# Mutating a minibinder against Coenzyme PQQ synthesis D

The target is Coenzyme PQQ synthesis D from Actinomycetes.

Target sequence: MTASAVPDTVPSIRTQARFRRMRGTTMVGVGPAALELSDTAVVILGHVDGRRSVARIGELVAQEFGIDADEATADVLDLVRDLAGSGVLALEAPEGP

Starting binder sequence: SLYFPENFEDMEELVEFMLEMLESMPGVDVNAEVVKVERDPDKNSYTIYFENGTAYRITFRRI

Folding the sequences together gives this model.
Amino acid sequence: MTASAVPDTVPSIRTQARFRRMRGTTMVGVGPAALELSDTAVVILGHVDGRRSVARIGELVAQEFGIDADEATADVLDLVRDLAGSGVLALEAPEGP
Amino acid sequence: SLYFPENFEDMEELVEFMLEMLESMPGVDVNAEVVKVERDPDKNSYTIYFENGTAYRITFRRI
């Protein structure tokens, strides 16, 4: 069951996720899966604080890389969905009280 | 490509990272003695073998 993410979704890093920097590469692990993070993924995750929506993260990334905000938001959505499926991120639905 | 440590210290760090990952899994006894760590580049994975006869594969991928 893959978690659905939309621009209003608020991602947060789960406490089970283990981050380690090895030879200039950032790794994140949970259970039997280890993920080598690209430089772009590291930047995106640096903006994940459990309060920012995907759309807000996308705006920050767009400013940082000098790219279109819609493109950055799509990239953030792809990463957030992947990391939620791997158990690294938790997603809060935008429909909460 | 599978991350491949080039020295003992980096290999030790990788093993510690993998043990931390396994510790988060229910039913895994990370206190058993590690007897072998086997690299499988075709599967982008390492397998950790414990003295109690259990083994766990950790798969690496890039994102």

All structures and outcomes here are computed predictions, and none has been tested by experiment.

## The first helix and the third strand

Q: The starting binder is the first parent sequence. What does E to D at position 20 do to it?

A: The mutation is predicted to diminish binding. Aspartate keeps this helix position's contact with target R18 and its salt bridge to target R20, but binder F17 loses target R18 while gaining A34, and binder E6 loses its salt bridge to target R23. The shorter acid may need a less favorable helix placement to reach its partner.

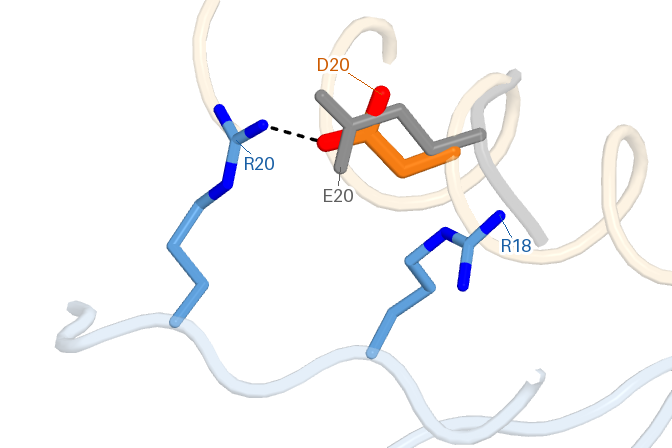
E to D at position 20 beside target R18 and R20, with the old side chain gray, the new one orange and target residues blue. Dashes in these pictures mark polar contacts in a single prediction; the text counts only contacts that most of the models share.

Q: What about R to V at position 62, in the binder's third strand?

A: Predicted binding is reduced. Both residues touch target E36, but valine cannot complement its negative charge, a plausible cost. The bridge from binder E6 to target R23 also disappears.

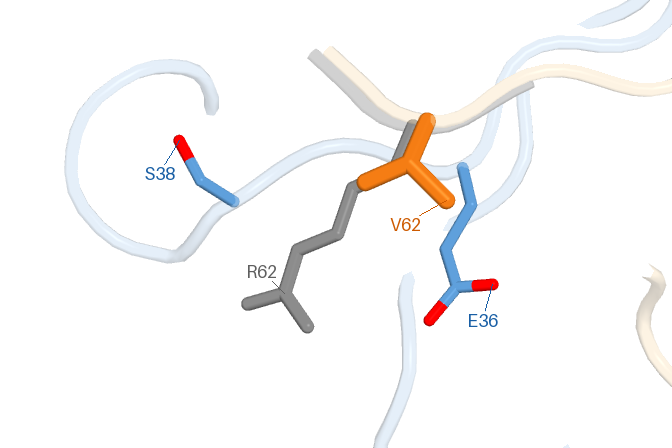
R to V at position 62, with target E36 and S38.

Q: How does the helix take E to D at position 13 together with E to L at position 20?

A: The pair is predicted to destabilize the complex greatly, leaving no reliable binding arrangement. Binder E13 normally rests against target M22, and binder E20 pairs with target R20. Leucine cannot form that salt bridge, though this trial does not separate the two mutations.

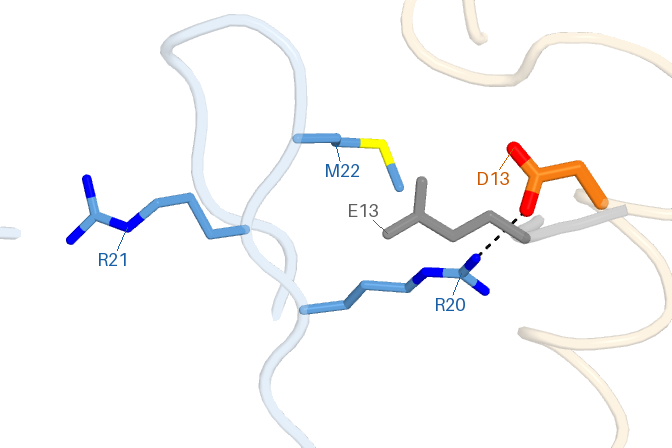
E to D at position 13, with target R20, R21 and M22.

Q: What follows from R to M at position 57, in the third strand?

A: Predicted binding is reduced. Either side chain only grazes target P32, so the contacts do not explain the loss.

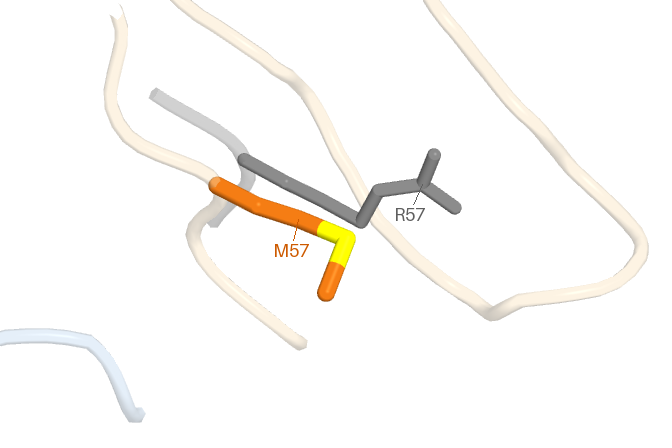
R to M at position 57, with no target residue near enough to draw.

Q: What is the effect of L to D at position 22, in the helix?

A: It is predicted to diminish binding sharply, and the binder's placement becomes uncertain. The leucine hardly reaches target G31, so it may mainly support the binder's own fold, which a charged residue that forms helices poorly could upset.

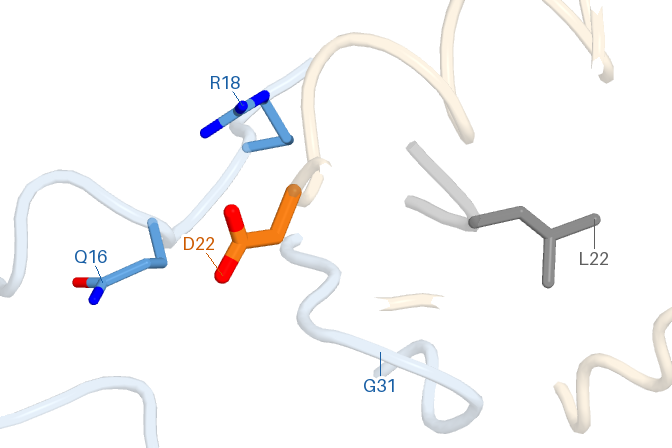
L to D at position 22, overlaid on the parent's pose, with target Q16, R18 and G31.

## Against the target's strands

Q: What happens with F to V at position 60, in the third strand?

A: Predicted binding is greatly reduced, with no dependable docked position. Phenylalanine lies against target M27 and A34, and valine is probably too short to cover this nonpolar patch.

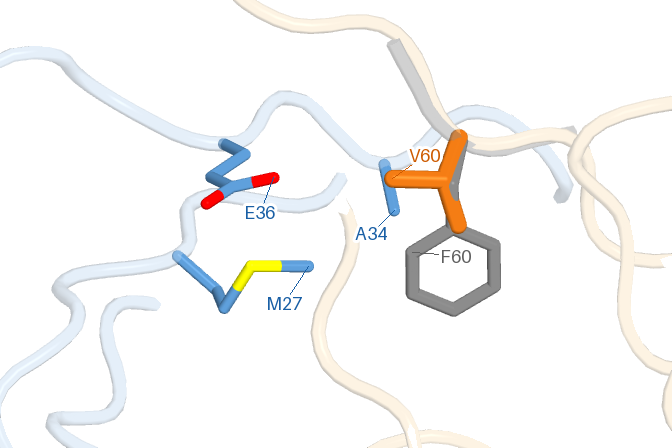
F to V at position 60, with target M27, A34 and E36.

Q: And F to M at position 60?

A: This is predicted to diminish binding, though less than valine does. Methionine still reaches target M27 and A34, but binder F17 loses target G29 and binder E6 loses target R23. A flexible chain seems an incomplete substitute for the flat ring.

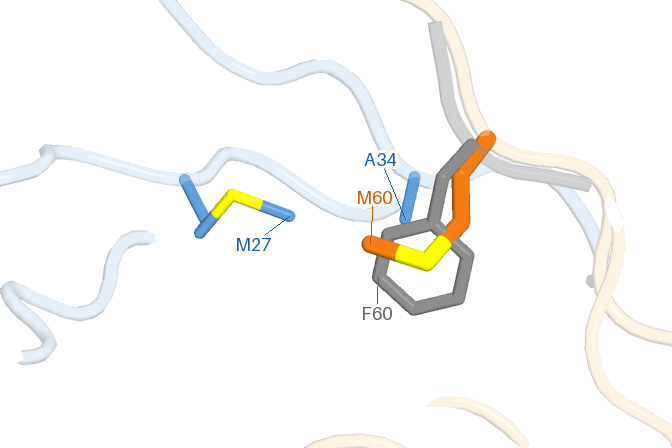
F to M at position 60, with target M27 and A34.

Q: How does M to I at position 21 fare alongside R to H at position 61?

A: Together they are predicted to destabilize the complex strongly. In the helix, isoleucine keeps methionine's contact with target G29 but loses A33 and A34. In the strand, histidine retains the backbone hydrogen bonds to target A34 and E36 and the contact with L35, but lacks arginine's salt bridge to target D82 and hydrogen bond to S86. Either mutation, or both, could be responsible.

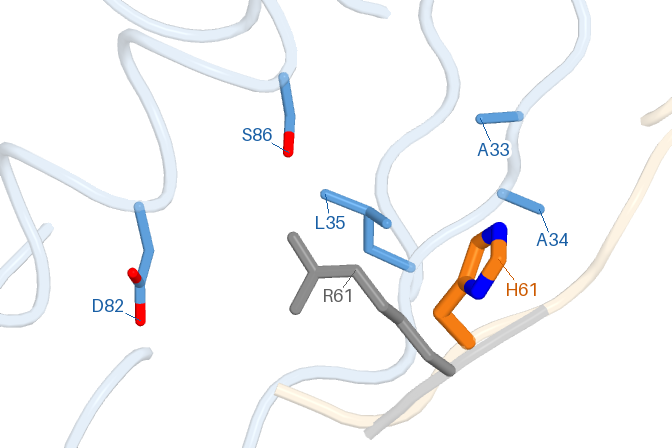
R to H at position 61, with target A33, A34, L35, D82 and S86.

Q: What does F to L at position 17, in the helix, do?

A: Predicted binding is severely reduced, and the binder cannot be placed reliably. The phenylalanine spans target R18, R20, M22, M27, V28 and G29. Leucine is also hydrophobic, but probably too small for so broad a surface.

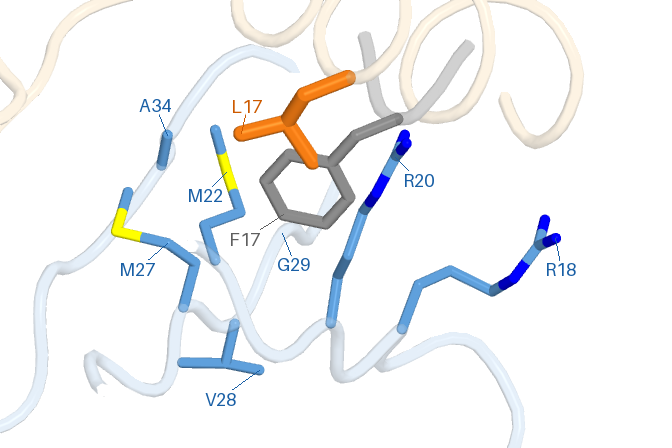
F to L at position 17, with target R18, R20, M22, M27, V28, G29 and A34.

Q: And F to H at position 17?

A: It too is predicted to diminish binding greatly, again without a trustworthy arrangement. Histidine keeps a ring, but a smaller, polar one that likely suits target M22 and M27 poorly. Size and hydrophobicity both appear to matter.

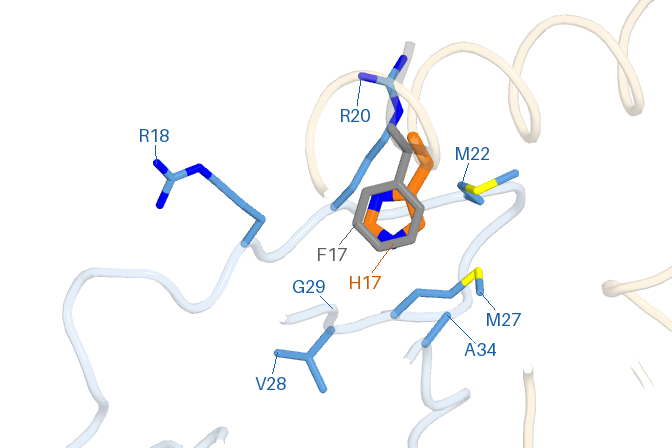
F to H at position 17, with target R18, R20, M22, M27, V28, G29 and A34.

## Around the target's G31–P32 turn

Q: What comes of I to W at position 58, in the third strand?

A: The mutation is predicted to destabilize the complex badly, leaving its geometry unresolved. Isoleucine sits against target P32, where the much larger tryptophan may crowd the turn or the binder's own helix.

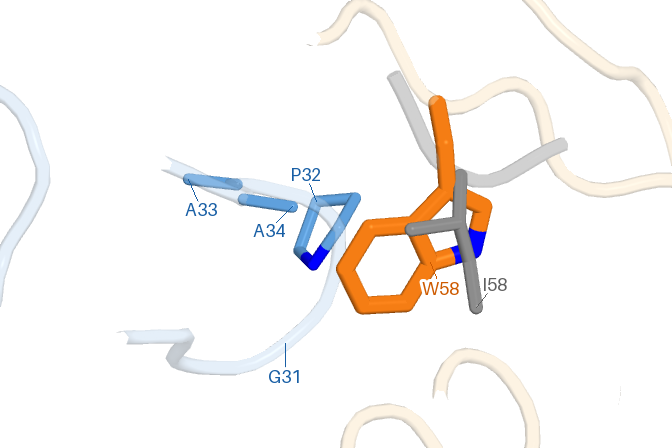
I to W at position 58, with target G31, P32, A33 and A34.

Q: What comes of M to S at position 21?

A: Predicted binding is improved, and this variant becomes the parent sequence. Serine gives up methionine's contacts with target A33 and A34, keeps G29, and hydrogen bonds to the backbone of target V30 and G31. Its own backbone also bonds to G31. A small hydroxyl seems well matched to the turn's exposed backbone. Meanwhile, binder F17 trades target R18 for A34, and binder E6 loses its bridge to target R23, so those contacts appear dispensable.

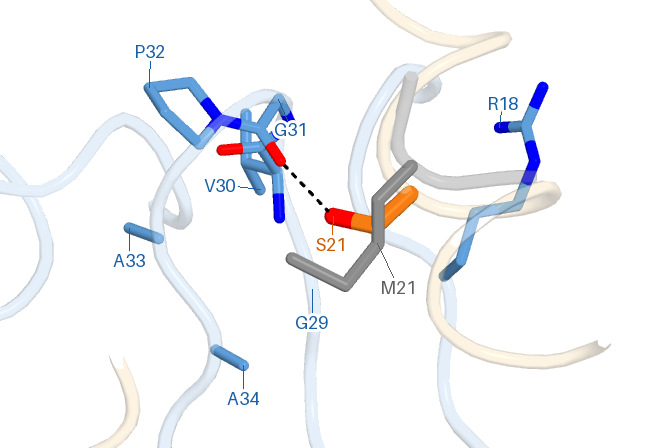
M to S at position 21, with target R18 and G29 through A34.

## Along the paired strands

Q: With binder S21 in place, what does F to R at position 60 do?

A: It is predicted to diminish binding drastically, and no reliable placement emerges. Arginine brings a charge to where the ring covers target M27 and A34, and burying it there is probably costly.

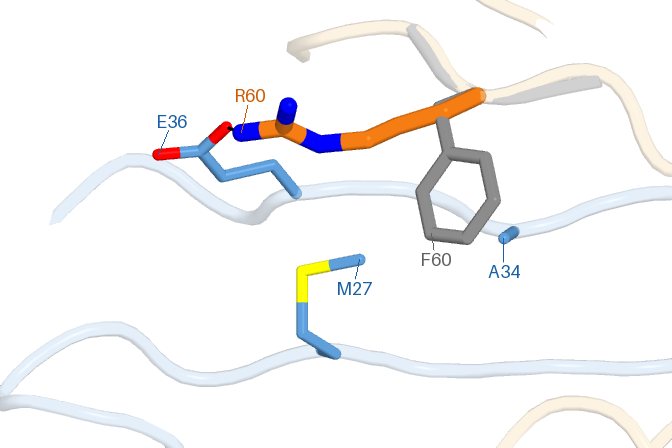
F to R at position 60, with target M27, A34 and E36.

Q: What about E to Y at position 13 combined with I to L at position 63?

A: Predicted binding is reduced. Tyrosine keeps target M22 and adds contact with target R20 and a hydrogen bond to the R21 backbone. Leucine keeps the backbone bonds to target E36 and S38 and contact with L37 and L83, while exchanging L35 for L79 and D82. Losing target L35, or an acid near target R20, might outweigh the gains, but the trial isolates neither.

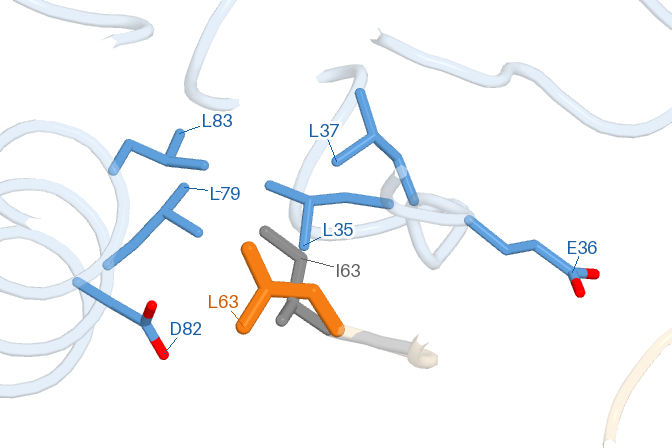
I to L at position 63, with target L35, E36, L37, L79, D82 and L83.

Q: What does I to M at position 63 do alone?

A: Predicted binding is essentially unchanged, so the parent sequence keeps isoleucine. Methionine preserves the contacts with target L35, L37 and L83 and the hydrogen bonds to E36 and S38, and also touches D82. This leucine-rich patch seems to accept either hydrophobic side chain.

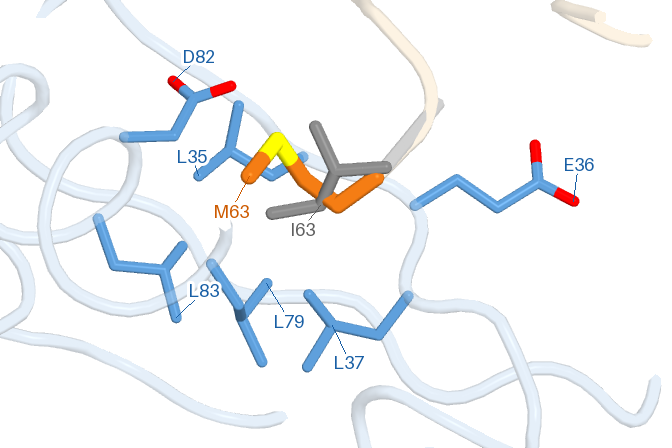
I to M at position 63, with target L35, E36, L37, L79, D82 and L83.

## The target's loops and the surface between them

Q: How does D to H at position 10 fare with I to V at position 58?

A: The pair is predicted to boost binding, and both mutations enter the parent sequence. In the helix, histidine stays against target R23, replacing aspartate's salt bridge with a hydrogen bond. Binder position 58 only skims target G31, P32 and A34, before and after. These contacts offer no clear reason for the gain, and neither mutation can be credited alone.

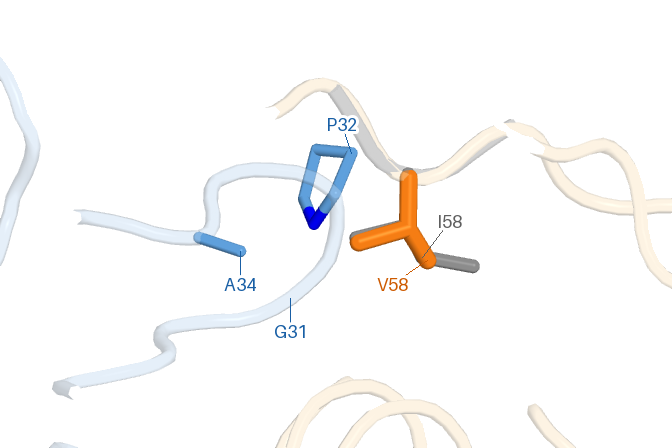
I to V at position 58, with target G31, P32 and A34.

Q: What is the effect of F to L at position 60?

A: Leucine is predicted to destabilize the complex. It touches target A34 but no longer M27, which suggests that the ring's reach across both residues matters.

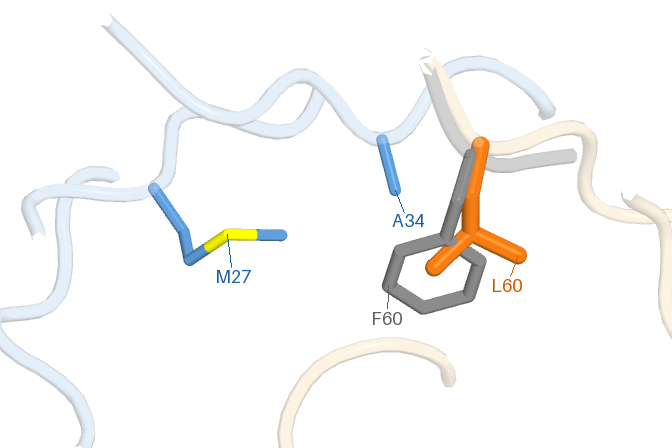
F to L at position 60, with target M27 and A34.

Q: What happens with S to M at position 21 plus M to W at position 25, in the loop after the helix?

A: Predicted binding is greatly reduced. Methionine regains target A33 and A34 but forfeits serine's hydrogen bonds to target V30 and G31. Tryptophan touches target G31 and P32, as its predecessor does. Binder S24 also loses its bond to target G31, and binder F17 trades target G29 and A34 for R18. The lost hydrogen bonds are a likely cause, though tryptophan's bulk may contribute.

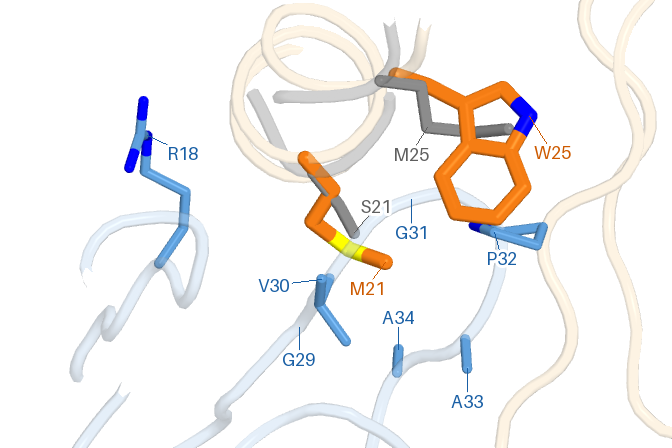
S to M at position 21 and M to W at position 25, with target R18 and G29 through A34.

## The whole interface

The best design carries D to H at position 10, M to S at position 21 and I to V at position 58. Its predicted binding is greatly improved over the start, and its interface is modelled with confidence.

Final binder sequence: SLYFPENFEHMEELVEFMLESLESMPGVDVNAEVVKVERDPDKNSYTIYFENGTAYRVTFRRI

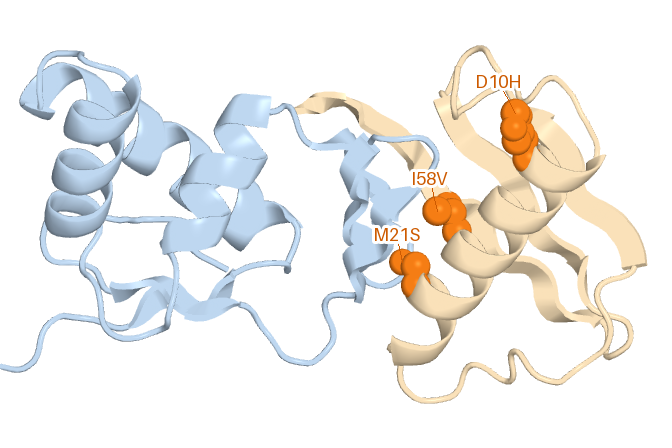
The final complex, with the target pale blue, the binder pale orange and side chains that differ from the start as orange spheres.

The predictions favor a binder whose strand pairs with the target backbone from P32 to S38, through binder positions 59, 61 and 63, while a helix covers the neighboring surface. Phenylalanines at binder positions 17 and 60 supply the hydrophobic center around target M27 and A34, and isoleucine or methionine at position 63 suits the patch at target L35.

Around that center, they favor serine at binder position 21 which, with binder S24, hydrogen bonds to the target's G31 turn. The best design also retains complementary charges: binder E20 with target R20, binder R61 with target D82, and binder R62 with target E36. Binder H10 and V58 are supported only as a pair.

The predictions argue against smaller or polar replacements for either phenylalanine, tryptophan at position 58, aspartate at position 20 or 22, methionine at position 57 and valine at position 62.